The target was a valyl-tRNA synthetase tRNA-binding arm domain-containing protein from Aphanomyces astaci.

Target sequence: MVYVVWMPLRATANTSERLDAELSRLMKRLAKAEKTKASLDAKVADPLYTTRVPVEIQAQDAERIQDAAVEIATLTDSTTTLCTLKVQLTTKST

Starting nanobody binder, numbered sequentially along the chain: EVQLAESGGGLVEPGGSLRLSCAASGRIKSIFHYGWGRQAPGKQRELVATISRDGSTAYVDSVKGRFTISRDNAKNTVYLQMNSLKPEDTAVYYCNALYITADGDPDDSWGQGTQVTVSS

Backbone model:
Amino acid sequence: MVYVVWMPLRATANTSERLDAELSRLMKRLAKAEKTKASLDAKVADPLYTTRVPVEIQAQDAERIQDAAVEIATLTDSTTTLCTLKVQLTTKST
Amino acid sequence: EVQLAESGGGLVEPGGSLRLSCAASGRIKSIFHYGWGRQAPGKQRELVATISRDGSTAYVDSVKGRFTISRDNAKNTVYLQMNSLKPEDTAVYYCNALYITADGDPDDSWGQGTQVTVSS
């Protein structure tokens, strides 16, 4: 029975709760990515980093910083989209 | 935690303009989205405008083209420029921030509110 999945009135009633839950989930992922990048940024900012850290670890750290930056950008876009939808649904549910 | 302080409300005639300000303090680097909400008498508080960390904005239809949300990152301040004000815009306006707590949980914060009254 597909009707329950397609039911607009029930889906509309749950849509705001689903948006808040998804926003919360993405914000947690964003916080984790920010924390990871901040930790790596602090590590590489050490004045002794290039003299004390092996070159292969320096390359790994640079890759991790790049990956975290991409994830932060992606999650920022996703949470922006959810905030926009939340505002738009508030208007329509009036 | 994040603290928000609004200012700039007042009494204005229909068609007038006001600019609201919101100063943020505390864990400001953990803020990802700012917003403005309003609560008219007898109604629930509603978000009317948002601005994301990357500068993207969104508005409810009733204020599009009249209200502009903006931010000054150097001052940790968010603004709401309200033009062409209508009596229907009368409400307490609240600044909002969506941020991450020290425990890693999403949360939001609201300011104390500033009264906007649009009346002949």

All structures and effects on binding described here were predicted by computer, not measured in a laboratory.

The first candidate carried S52→G + P106→Q. In the binder's CDR2, S52 had hydrogen-bonded to target T80, while P106 in CDR3 had rested against target S24, M27 and K28. The pair was predicted to make the binder less sticky toward the target. No reliable pose emerged, perhaps because a hydrogen-bonding group and a rigid packing ring were removed together. The starting design remained the current lead.

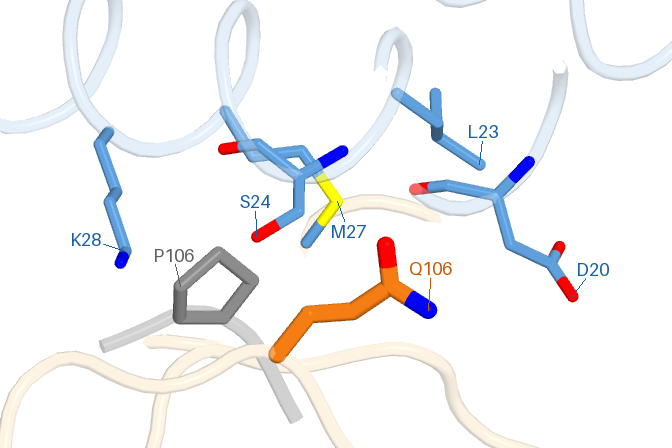
Binder P106→Q is shown near target S24, M27 and K28, with the old side chain gray, the new one orange and target residues blue. The close-ups each come from a single predicted structure, whose polar contacts are dashed; the description keeps to bonds found in a majority of the models.

Next came I28→T, at a binder CDR1 position with no lasting target contact. Applied to the current lead, it was computed to be roughly binding-neutral and was not kept. Threonine made no lasting contact either, which probably explained the indifference.

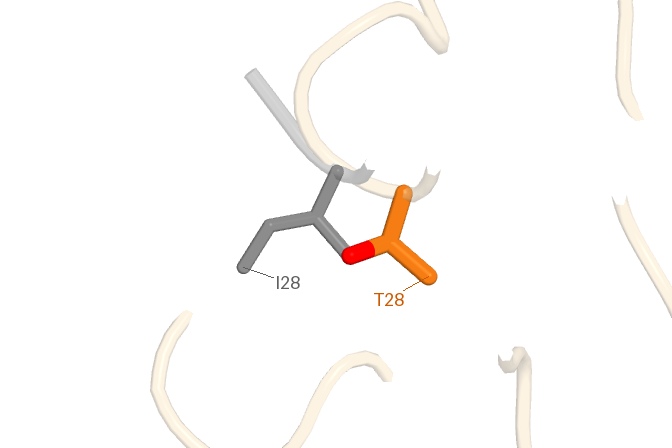
Binder I28→T is shown, with no target residue near enough to draw.

G104→R replaced a CDR3 glycine that had grazed target K28. When modelled, it appeared to impair binding. The binder could not be placed with confidence; repulsion between arginine and the target's lysine was one possible cause.

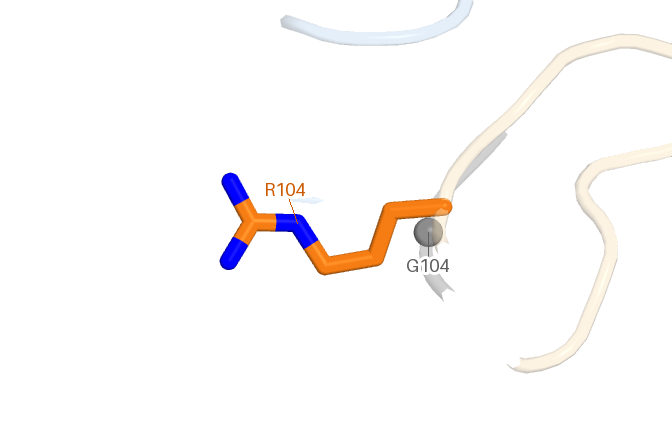
Binder G104→R is overlaid on the earlier pose, with no target residue in drawing range.

In H33→F + S56→V, the CDR1 histidine had packed against target T79, T80 and C83 and hydrogen-bonded to T79, while the CDR2 serine had only brushed T80. The predicted binder was far stickier and became the current lead. F33 kept the packing without the hydrogen bond, and V56 settled against T80. Binder T50 gained contact with target C83 and V87, although binder F32 lost target E34. Nonpolar side chains plausibly suited this patch of threonine methyl groups and cysteine sulfur, but neither mutation could be credited alone.

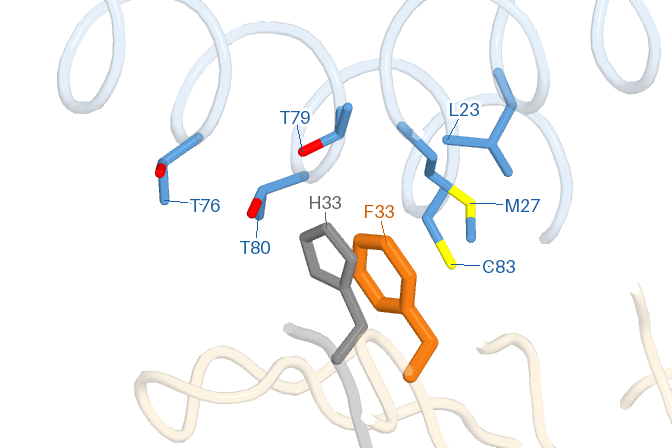
Binder H33→F is shown with target T79, T80 and C83.

F33→N + D54→V changed that phenylalanine and a CDR2 aspartate lightly touching target T76. Applied to the current lead, the pair disfavored predicted binding and was dropped. The pose shifted: N33 retained only target C83, and V54 skimmed T76 and T80. Binder S52 gained packing against T80, but binder F32 and T50 lost target A31 and C83, respectively. Removing the ring may have loosened the patch.

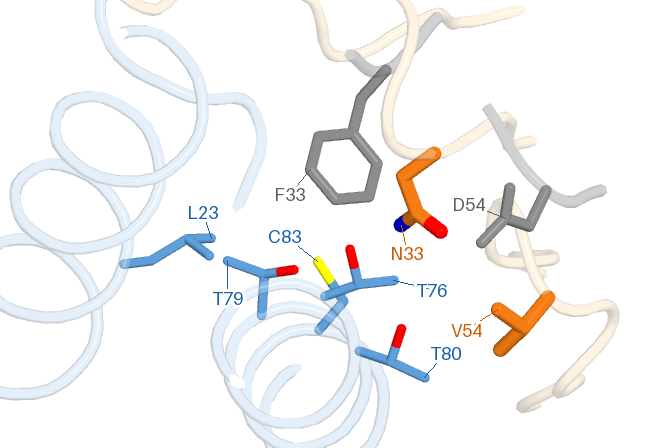
Binder F33→N + D54→V is shown with target T76, T79, T80 and C83.

Y99→H + D105→Y altered CDR3, where Y99 had grazed target M27 and D105 had formed a salt bridge with target K28. In the model, the pair appeared to weaken binding. H99 still grazed M27, but Y105 merely brushed K28, making the lost charge pair the likelier cause.

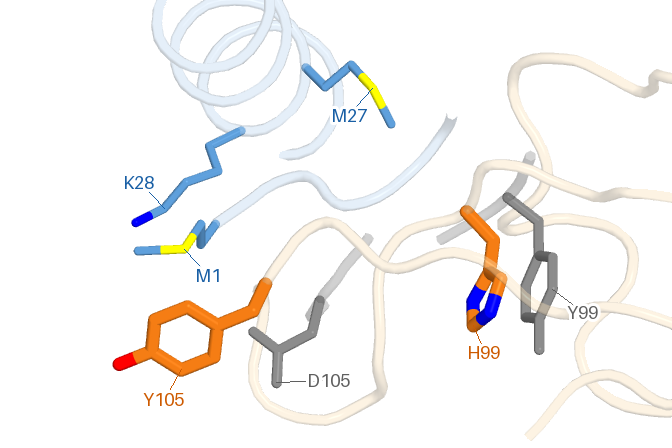
Binder Y99→H + D105→Y is shown with target M27 and K28.

A58→H enlarged a CDR2 residue that had nestled against target T84 and V87. The binder was predicted to be far less sticky. No dependable pose was found, suggesting that a ring could not fit where a methyl group had.

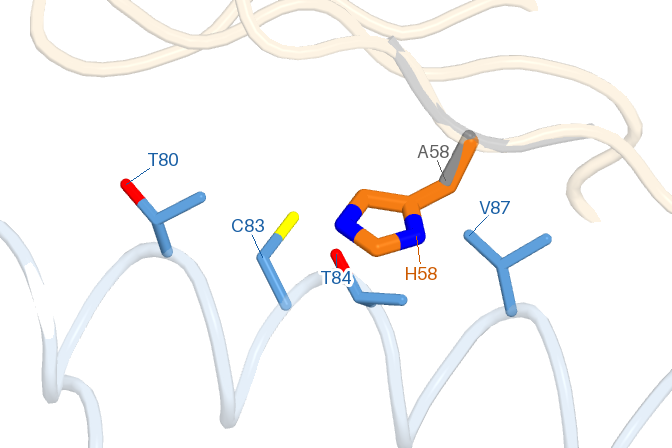
Binder A58→H is overlaid on the earlier pose beside target T84 and V87.

L98→M + D108→E changed a CDR3 leucine lying against target L23 and M27 and an aspartate with no steady partner. Applied to the current lead, the pair favored computed binding and was carried forward. M98 kept M27 but lost L23, and E108 formed a salt bridge with target K86. Glutamate's extra methylene probably brought the charge within reach, although the two contributions were not separated.

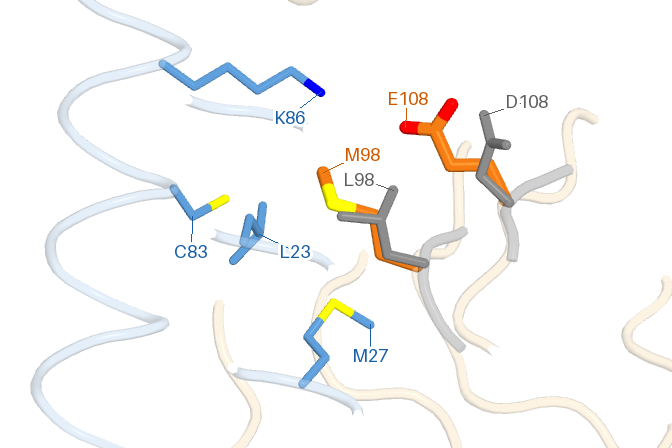
Binder L98→M + D108→E is shown with target L23, M27, C83 and K86.

F33→G + E108→K replaced the binder's ring over target T79, T80 and C83 and its partner for target K86. Modelled together, the mutations appeared to impair binding severely. The pose was uncertain; an emptied packing site and two facing lysines could each have contributed.

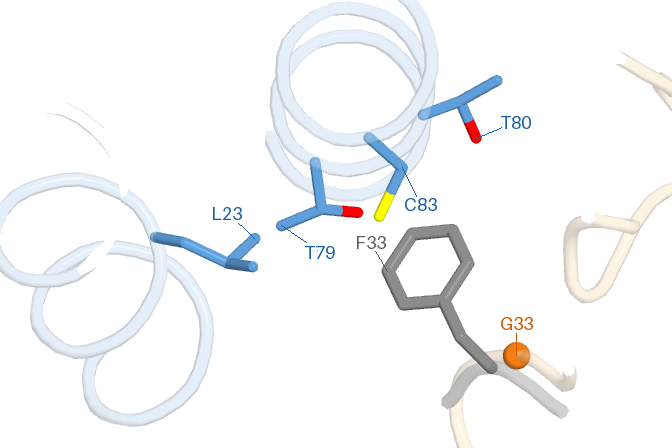
Binder F33→G is shown with target T79, T80 and C83.

In R53→K + Y99→E, the CDR2 arginine had formed a salt bridge with target E34, and the tyrosine had skimmed target M27. The candidate was expected to be much less sticky, and it had no trustworthy pose. Lysine preserved the charge, so arginine's reach and geometry may have mattered, but the new acid in CDR3 could equally have been responsible.

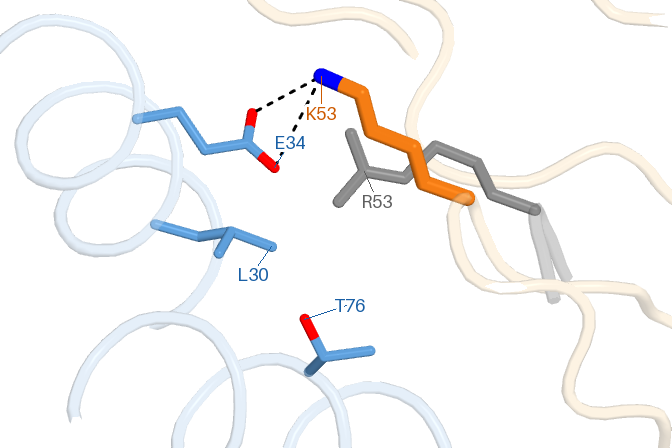
Binder R53→K is shown with target L30, E34 and T76.

I100→V trimmed a CDR3 side chain packed against target M27 and A31. On the current lead it was predicted to be about binding-neutral, and it was not adopted. Valine kept both contacts, so the extra carbon seemed dispensable.

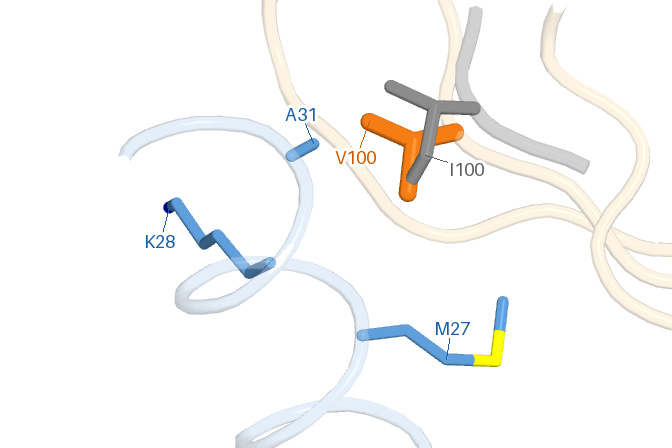
Binder I100→V is shown with target M27, K28 and A31.

F33→L + I100→E altered the same isoleucine and the binder's ring over target T79, T80 and C83. Modelled binding appeared greatly impaired, and no convincing complex formed. Placing a charge against nonpolar target M27 and A31 was probably costly, so leucine's own effect could not be judged.

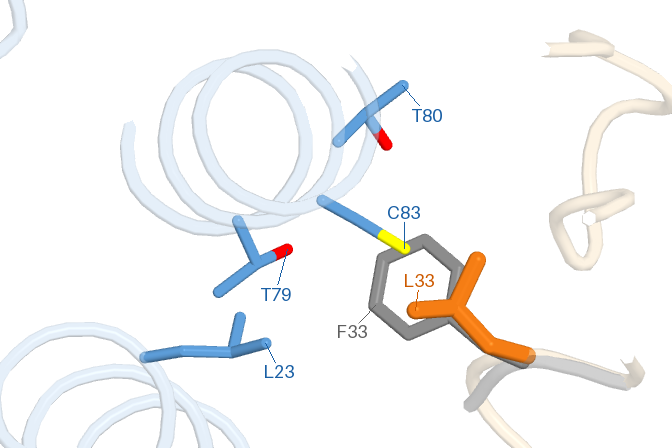
Binder F33→L is overlaid on the earlier pose near target T79, T80 and C83.

G104→Q returned to the binder glycine beside target K28. The binder was computed to be about as sticky as before, and glycine was retained. Glutamine only brushed target K28, A31 and K35. Its tolerance suggested that arginine's earlier difficulty lay more in charge than in size.

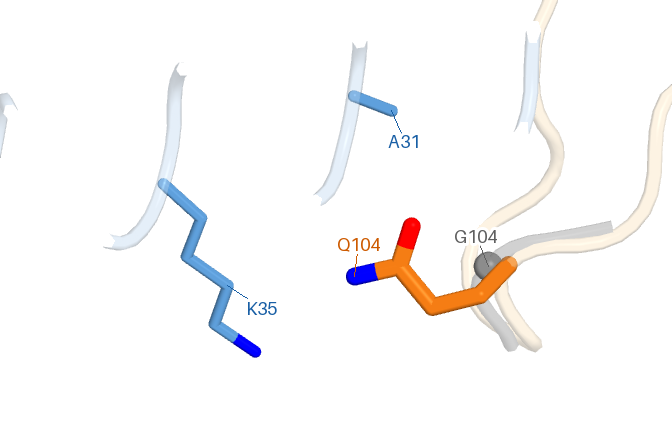
Binder G104→Q is shown with target A31 and K35.

F32→Y + F33→S changed neighboring CDR1 rings, the first lying against target M27, L30 and A31, the second against T79, T80 and C83. Applied to the current lead, the pair strongly disfavored predicted binding. With no reliable pose, contacts offered no explanation, although serine would be expected to cover little of the second patch.

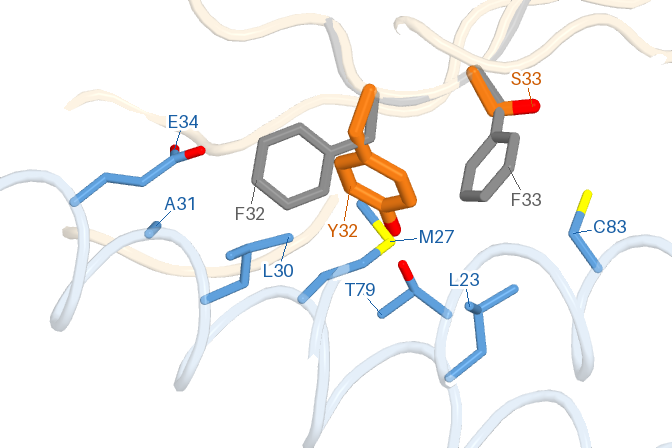
Binder F32→Y + F33→S is overlaid on the earlier pose near target M27, L30, A31, E34, T79 and C83.

D54→Y + D105→S replaced two binder acids, one grazing target T76 and the other paired with target K28. In the model, binding appeared to deteriorate sharply. The binder's placement was unresolved; loss of the salt bridge, added bulk in CDR2 or both might have been the cause.

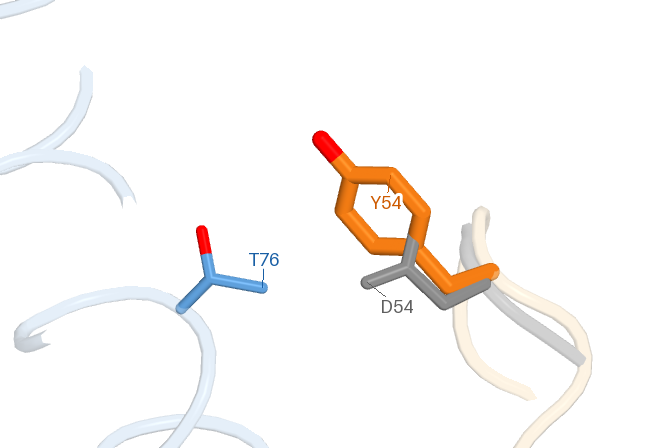
Binder D54→Y is overlaid on the earlier pose beside target T76.

M98→V shortened a CDR3 residue resting on target M27. It rendered the predicted binder far less sticky. Valine still touched M27, but binder E108 lost its salt bridge with target K86. Unlike leucine or methionine, valine branches next to the backbone and may have altered how the loop sat.

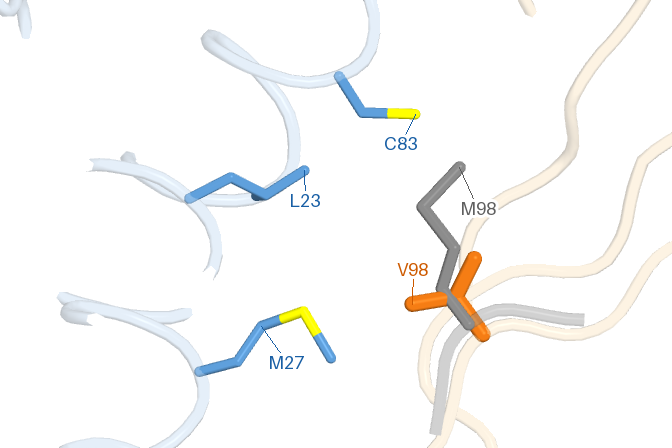
Binder M98→V is shown with target L23, M27 and C83.

F32→Y, by itself, added a hydroxyl to the binder's ring against target M27, L30 and A31. Applied to the current lead, it favored predicted binding and was kept. Y32 preserved those contacts and added packing and a hydrogen bond with target E34, the likely source of the gain. Binder framework residue E46 also met target T90. In hindsight, F33→S had probably caused the earlier pair's decline.

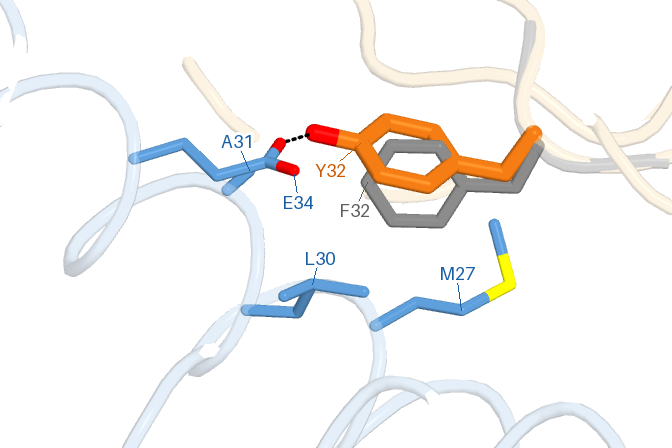
Binder F32→Y is shown with target M27, L30, A31 and E34.

This candidate was the best overall. Carrying F32→Y + H33→F + S56→V + L98→M + D108→E, it had a confidently modelled interface and was predicted to bind far better than the starting design.

Final sequence: EVQLAESGGGLVEPGGSLRLSCAASGRIKSIYFYGWGRQAPGKQRELVATISRDGVTAYVDSVKGRFTISRDNAKNTVYLQMNSLKPEDTAVYYCNAMYITADGDPDESWGQGTQVTVSS

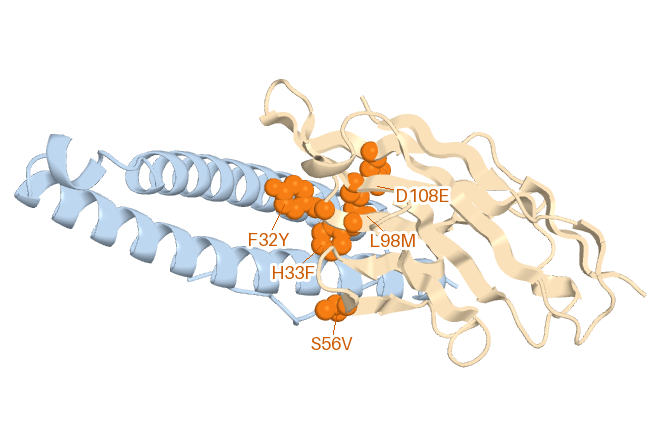
The final complex is shown with the target pale blue, the binder pale orange and side chains that differ from the start as orange spheres.

The predictions favored a largely nonpolar binder surface laid across the target's helices. At binder position 33, phenylalanine fared best over target T79, T80 and C83, with binder V56 alongside. Position 32 preferred tyrosine, which could both pack and hydrogen-bond to target E34. Against target M27, the binder did well with a long, flexible methionine at 98, isoleucine or valine at 100, and proline at 106. Small binder A58, together with T50 and V60, covered the region around target V87.

Complementary charges completed the favored interface, with binder R53, D105 and E108 pairing with target E34, K28 and K86, respectively. Every candidate that replaced one of these partners fared worse, although each also carried a second mutation. The predictions likewise argued against histidine's bulk at binder position 58, valine at 98 and arginine at 104 and, less certainly, against small or polar residues at 33 and an acid at 100.